Side-chain replacements in a nanobody directed at an archaeal peroxiredoxin

The nanobody covers a patch of an archaeal peroxiredoxin where β-strands lie beside a helix and several loops. Aromatic and aliphatic side chains share this surface with charged residues and exposed backbone. All structures and outcomes described here come from computation, and no affinity has been measured.

Target sequence: MEKLGIFVTTDKYFDHVVELAKSAKRANKEVEVFLTAQGVLNVKNPRFKELLDVANVSLCEVGYKRYVGEGLDKLEKEESPVEGLTYKDFATQGKNAEILTEVDRYVVF

Starting nanobody: EVQLVESGGGLVQAGESLRLSCAASGSVSINNLAGWYRQPPGKQREGVAAIFPFGYIFYAESVKGRFAISKANAKNTVYLQMNSLRPEDTAVYYCKVVTIEGSYWGQGTQVTVSS

The predicted pose of the binder on its target:
């Protein structure tokens, strides 16, 4: 199965991210979404749950602490402050390297 | 045809440094997702480091603090600076570039670290 990586660096194009992920899923592709930099703000987007339905989503923990900064007591307990994610979705460098290993194509927003 | 050509491998002693280079030719730009992978003897290939077009950088936990990835856009080249090398870093190192059009791999360069 072909894997598409979607790297999201901004909060400005999330409607496009969701629609691309949905289209890729309909085309029987596996979708890996990584939220980094200001892209982590998209966890607060009303459409975030739609993305979770069609893609594996992870995000940069450093960026989350910097730009969102909510529920950090949960992160200290190794719990997710974001509904629909688990603590392991707050990515480490190893997880990001794994994403690079497995994707066949990627786009950046 | 796109070619990625790795260079800079060799035999070194533990604690020494090496710098790997990956020169891309043809239509593929290292302004895409570019990264380094390694295959240790008898093991599966594993991701080492990656750099994105906007300069965001990822490292495998086993190399964090010792390795540094960088790029030179004018030379269409991505680099891996490997410091404080250990015998377990012994592997064939591969360069990979991923675009919307597909993934491209180099032929690999051998790095051997003796104790």
């Amino acid at each position: 199965m072909e894997k598409l990586g979607i790297f999201v660096t901004t909060d400005k194009y999330f409607d496009h991210v969701v629609e691309l992920a949905k289209s890729a899923k309909r085309a029987n592709k596996e979708v890996e979404v990584f939220l980094t930099a200001q892209g982590v703000l998209n966890v607060k987007n009303p459409r975030f749950k739609e993305l979770l339905d069609v893609a594996n989503v992870s995000l940069c923990e450093v960026g989350y602490k910097r730009y969102v900064g909510e529920g950090l007591d949960k992160l200290e307990k190794e719990e997710s402050p974001v509904e629909g994610l688990t603590y392991k979705d707050f990515a480490t460098q190893g997880k990001n390297a794994e994403i690079l290993t497995e994707v066949d194509r990627y786009v950046v927003f | 045809e796109v070619q990625l050509v790795e260079s800079g491998g060799g035999l070194v002693q533990a604690g020494e440094s090496l710098r790997l280079s990956c020169a891309a030719s043809g239509s593929v730009s290292i302004n895409n997702l570019a990264g380094w992978y390694r295959q240790p003897p008898g093991k599966q290939r594993e991701g080492v480091a990656a750099i994105f077009p906007f300069g965001y950088i990822f490292y495998a936990e086993s190399v964090k603090g010792r390795f540094a990835i960088s790029k030179a856009n004018a030379k269409n080249t991505v680099y891996l600076q490997m410091n404080s090398l250990r015998p377990e870093d012994t592997a064939v190192y591969y360069c990979k570039v991923v675009t919307i059009e597909g993934s491209y791999w180099g032929q690999g360069t051998q790095v051997t670290v003796s104790s």

Residues are numbered sequentially along each chain, not by an antibody convention. Each round makes replacements in the binder and is compared with the baseline, the best design up to that point.

Round 1 tests F54L+V98F. Binder F54, in CDR2, lies against target T9, T36 and V108, while V98, in CDR3, rests on target R105 and Y106. The pair is computed to be unfavorable and is dropped. No reliable binding geometry emerges, so new contacts cannot be described. A phenyl ring may be too bulky at 98, although the change at 54 could also be responsible.

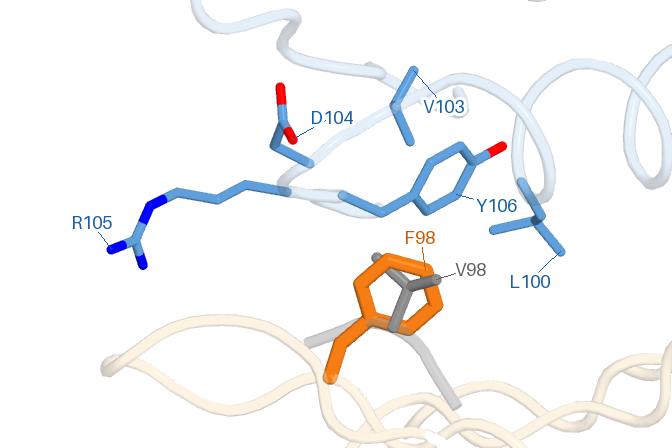
V98F near target L100, V103, D104, R105 and Y106, with the old side chain in gray, the new one in orange and target residues in blue. In every panel, a dashed line is a polar contact in that particular model; only those that persist from model to model count as bonds in the text.

Round 2 introduces L33I+T99W. In CDR1, L33 contacts target L100 and Y106 and hydrogen-bonds to the latter through its backbone. T99, in CDR3, pairs its backbone with that of target Y106. The modelled interface deteriorates, and the baseline stays. The binder's placement becomes uncertain, perhaps because altered branching or a large indole disturbs the backbone contacts around this tyrosine.

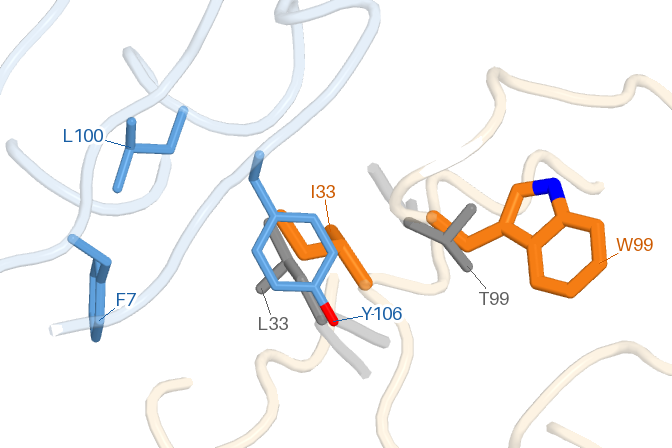
L33I+T99W with target F7, L100 and Y106.

Round 3 makes G35F+I57F. G35, in CDR1, only grazes target L100, and the backbone of I57, in CDR2, hydrogen-bonds to target Q93. These replacements are expected to hurt and are not kept. The complex cannot be modelled with confidence. A ring in place of glycine needs considerable room, which position 35 may lack.

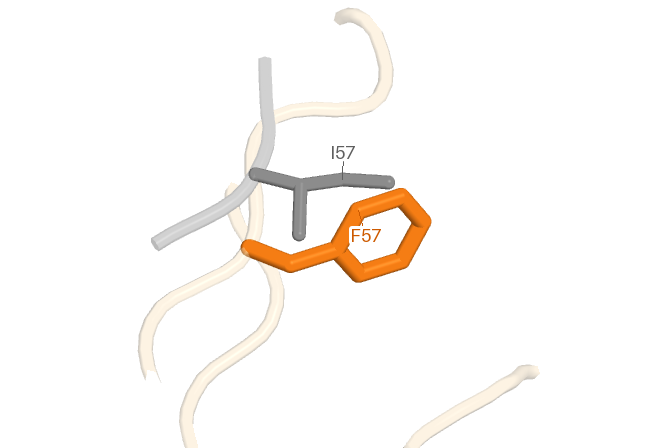
I57F, with no target residue near enough to be drawn.

Round 4 changes CDR1 with N31Y+N32S. Binder N31 is marginally in contact with target Y106, and N32 sits against it. The combination is predicted to diminish binding and is discarded. No dependable model results, but serine may be too short to preserve the contact made by N32.

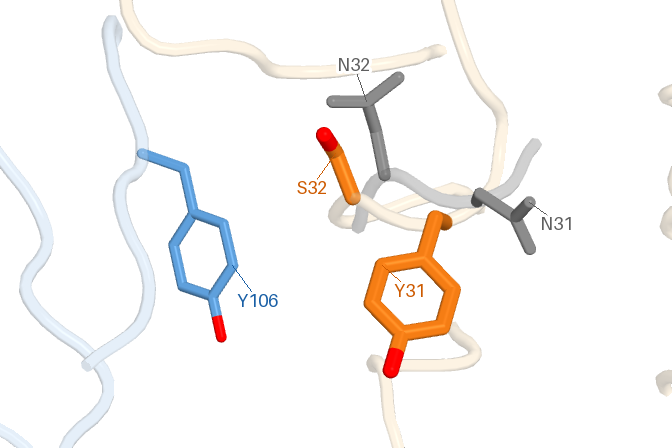
N31Y+N32S beside target Y106.

Round 5 moves a hydroxyl within CDR2 through F52Y+Y59F. F52 meets target F7, and Y59 forms a main-chain hydrogen bond with target G94. The result is computed to be unfavorable, leaving the baseline unchanged. The binding mode is unresolved. One possibility is that a hydroxyl at 52 is poorly accommodated in largely nonpolar surroundings.

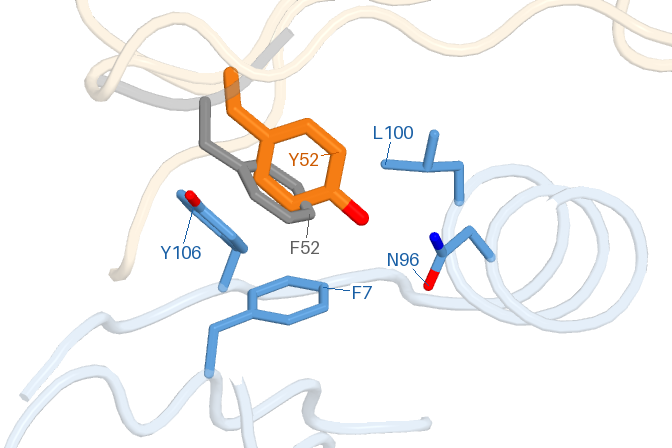
F52Y among target F7, N96, L100 and Y106.

Round 6 tries F58L+S103K. F58, in CDR2, touches target F34, Q93 and N96, and S103, in CDR3, hydrogen-bonds to the backbone of target D104. The modelled interface is about as good as before, and the pair is not adopted. L58 trades target F34 for A97. K103 forms a salt bridge with target D104 in place of the earlier hydrogen bonds, and binder L33 loses its bond to target Y106. The gains and losses plausibly cancel.

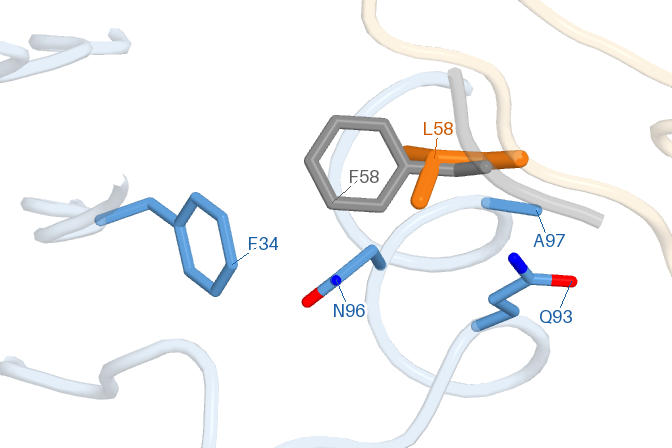
F58L with target F34, Q93, N96 and A97.

Round 7 combines N31D+N32D+I57T+G102D. The two asparagines flank target Y106, N32 the more closely. I57 has its backbone bond to target Q93, and G102, in CDR3, brushes target D104 and R105. The set is expected to hurt and is left behind. It yields no trustworthy complex. The added negative charge may be repelled by acidic target residues such as D104, but no replacement can be singled out.

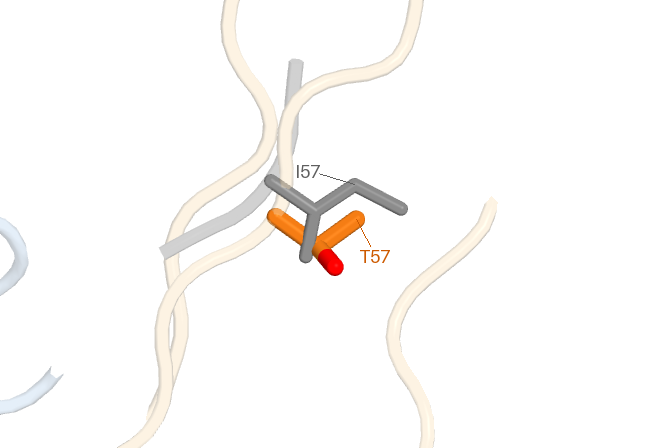
I57T, shown without target residues because none lies close enough.

Round 8 tests F58W+V98T. F58 lies against target F34, Q93 and N96, and V98 against target R105 and Y106. The modelled interface improves, and this design becomes the baseline. The binder shifts on the surface, placing W58 along target G94 and the helix residues A97, E98 and T101. T98 keeps the old neighbors and adds target V103. Binder Y56 gains target A97, while L33 loses its hydrogen bond to target Y106. The broad indole probably suits the helix face, and threonine offers a valine-like shape with a hydroxyl near exposed backbone. Their separate contributions are unknown.

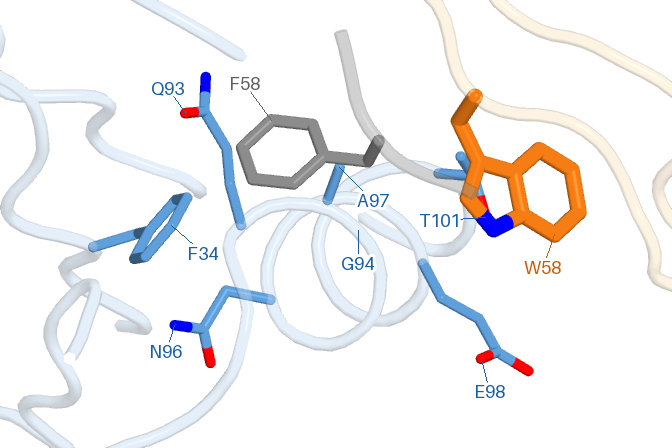
F58W with target F34, Q93, G94, N96, A97, E98 and T101.

Round 9 introduces F54M+I100T. In the shifted complex, F54 retains only a faint contact with target V108. I100, in CDR3, rests on target V107 and makes backbone hydrogen bonds to target R105 and Y106. The pair is predicted to boost binding greatly and is carried forward. M54 reaches target F7, T9, F34 and T36, and T100 lies against target Y106 without the former backbone bonds. Binder N32 now contacts and hydrogen-bonds to target Y106, and the backbone of framework G47 bonds to target E98. Binder L33 and T98 lose contact with target Y106, and Y56 with target A97. Flexible, nonpolar methionine likely fits a recess that the rigid ring was missing, though I100T may share the credit.

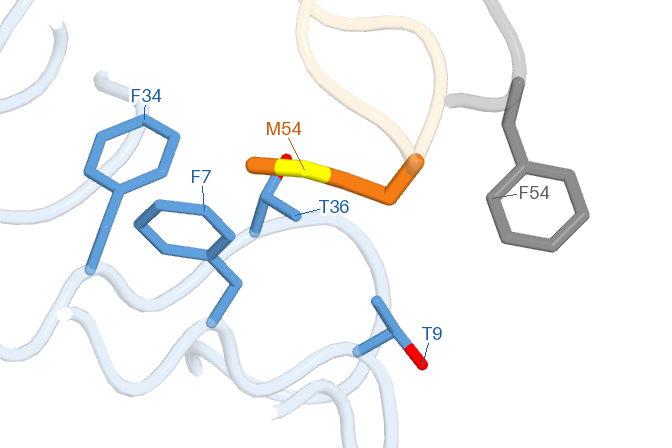
F54M with target F7, T9, F34 and T36, the old binder being superimposed on the new pose.

Round 10 makes T99Y+T100S. Binder T99 only skims target D104, R105 and Y106, while T100 sits against Y106. The modelled interface deteriorates sharply, so the round 9 baseline stands. No credible placement is found. Serine lacks the methyl group that may support the tyrosine contact, and a ring at 99 may crowd the target strand.

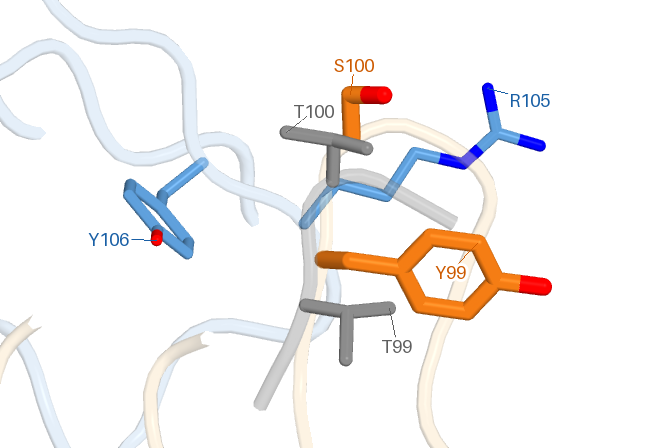
T99Y+T100S near target R105 and Y106.

Round 11 tries P53I+G102D. P53, in CDR2, nestles against target F7, Y106 and V108, and G102 is at the fringe of target D104 and R105. The change is computed to be strongly unfavorable and is rejected. Both new residues keep the same neighbors, but binder M54 loses target F34 and G47 loses its bond to target E98. These differences explain little of so large a drop. Proline may hold CDR2 in a useful shape, or aspartate may sit poorly near target D104.

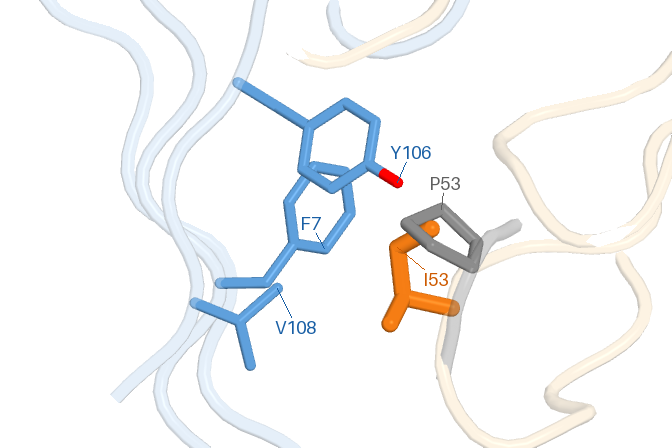
P53I with target F7, Y106 and V108.

Round 12 tests M54Q+Y59T. M54 contacts target F7, T9, F34 and T36, whereas Y59 now has no persistent partner. The pair is expected to hurt considerably and is not retained. Q54 keeps target F7 and T9, exchanges F34 and T36 for V108, and hydrogen-bonds to target Y106. T59 remains out of contact. Binder L33 and F52 gain target Y106, and F52 also gains A97, but N32 loses Y106 and G47 loses its bond to target E98. Glutamine resembles methionine in length, so its polar tip may be what draws it out of the recess.

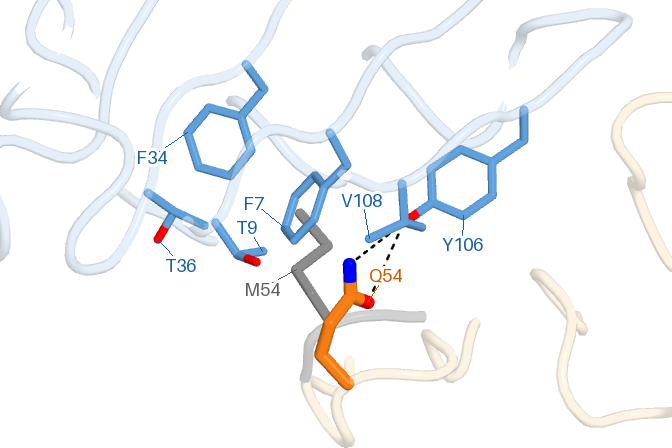
M54Q with target F7, T9, F34, T36, Y106 and V108.

Round 13 makes M54S+Y56F. M54 occupies the same recess, and its CDR2 neighbor Y56 leans on target F34. The replacements are predicted to diminish binding markedly, and the baseline holds. S54 has only a glancing contact with target Q93, and F56 moves to target Q93, G94 and A97. Binder F52 gains target A97, and the G47 bond to target E98 disappears. Serine is probably too short to fill the recess, letting the loop slide toward the helix.

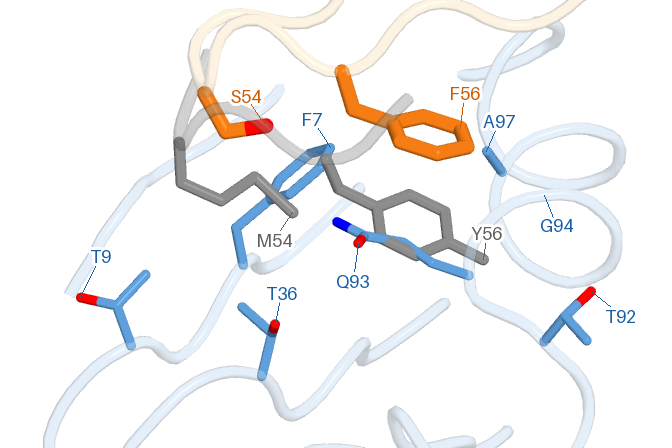
M54S+Y56F with target F7, T9, T36, T92, Q93, G94 and A97.

Round 14 introduces P53T+T99F. P53 lies against target F7, Y106 and V108, and T99 lightly touches target D104, R105 and Y106. The modelled interface deteriorates greatly, and the pair is dropped. T53 hydrogen-bonds to target Y106 and keeps V108 but loses F7. Binder F99 and T100 form backbone bonds with the target strand, and L33 regains target Y106. However, N32 loses target Y106, and G47 loses its bond to target E98. The new hydrogen bonds apparently do not compensate for this rearrangement, which may stem from removing the proline or adding the ring.

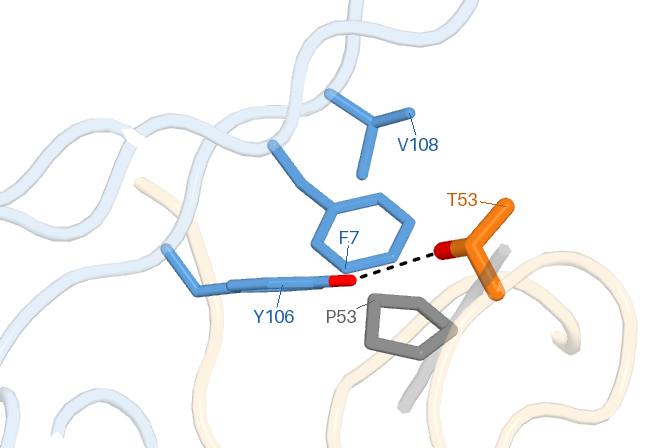
P53T with target F7, Y106 and V108.

Round 15 combines N31D+M54F+W58N+T100I. N31 grazes target Y106, M54 fills its recess, W58 covers target A97, E98 and T101, and T100 meets target Y106. The set is computed to be highly unfavorable and is discarded. No well-defined complex remains. Reversing both round 9 replacements while removing the indole probably weakens several supports at once.

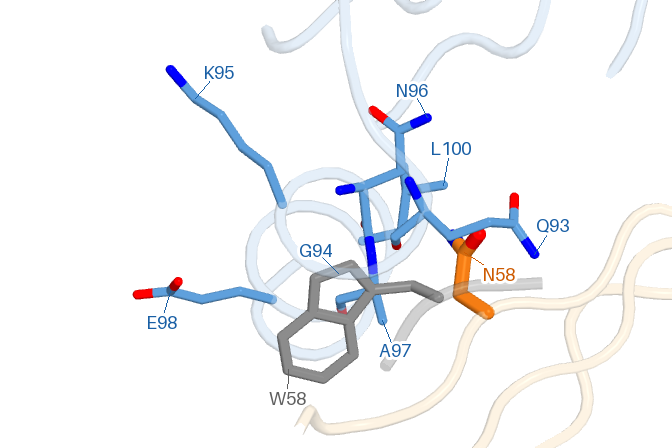
W58N with target Q93, G94, K95, N96, A97, E98 and L100.

Round 16 tests A34V+Y56F+K96R+E101R. Binder A34, in CDR1, has no lasting target contact, and Y56 leans on target F34. In CDR3, K96 only brushes target T101, E102 and V103, and the backbone of E101 hydrogen-bonds to target R105. The set is expected to help and becomes the baseline. R96 forms a salt bridge with target D104 and a hydrogen bond to the backbone of target V103, to which binder T98 now also bonds. F56 and R101 preserve the earlier contacts, and V34 makes none. Arginine's long reach and multiple donors offer a plausible explanation at 96, although the replacements are not tested separately. The presence of Y56F here also suggests that M54S is the larger liability in round 13.

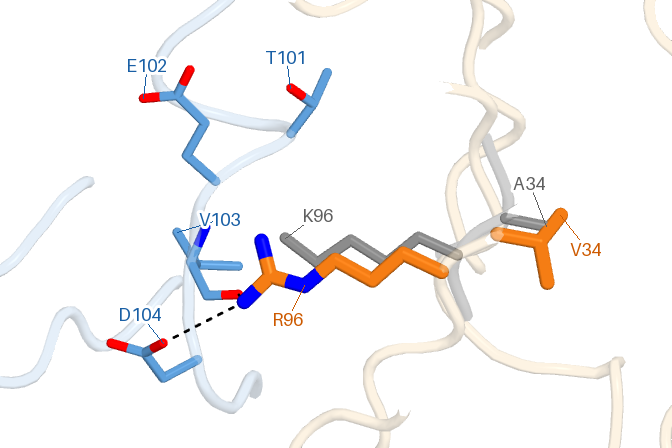
A34V+K96R with target T101, E102, V103 and D104.

The round 16 design is the best overall. It carries A34V+F54M+Y56F+F58W+K96R+V98T+I100T+E101R, and its confidently modelled interface is predicted to be far better than that of the starting nanobody.

Final nanobody: EVQLVESGGGLVQAGESLRLSCAASGSVSINNLVGWYRQPPGKQREGVAAIFPMGFIWYAESVKGRFAISKANAKNTVYLQMNSLRPEDTAVYYCRVTTTRGSYWGQGTQVTVSS

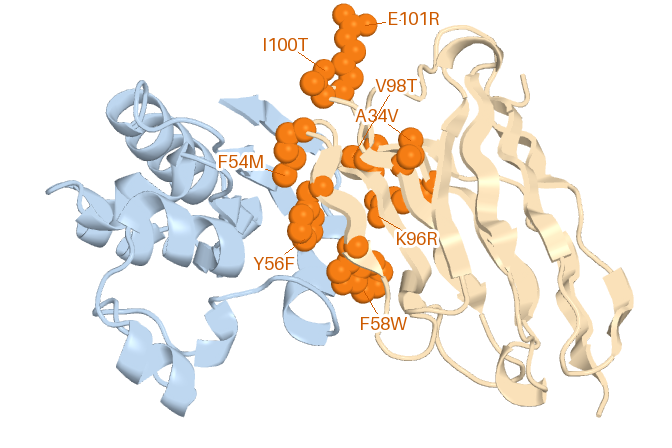
The final complex, with the target in pale blue, the binder in pale orange and side chains that differ from the start as orange spheres.

For this target, the predictions favor a largely nonpolar CDR2 paired with a polar CDR3. Binder position 54 is best served by a long, flexible, hydrophobic side chain reaching target F7, T9, F34 and T36. Beside it, F52 and P53 cover target F7, and an aromatic ring at 56 meets target F34. A broad aromatic at 58 suits the helix face at target A97, E98 and T101. Arginine at 96 and threonine at 98 supply hydrogen-bond donors for the backbone of target V103, with the arginine also pairing with target D104. Small polar residues, binder N32 and T100, attend target Y106.

The predictions disfavor designs with polar or shorter side chains at 54, without proline at 53, with aromatic rings at 98 or 99, or with aspartate at 31 or 102. Each of these changes appears only alongside other replacements, so they are cautions drawn from combinations rather than isolated effects.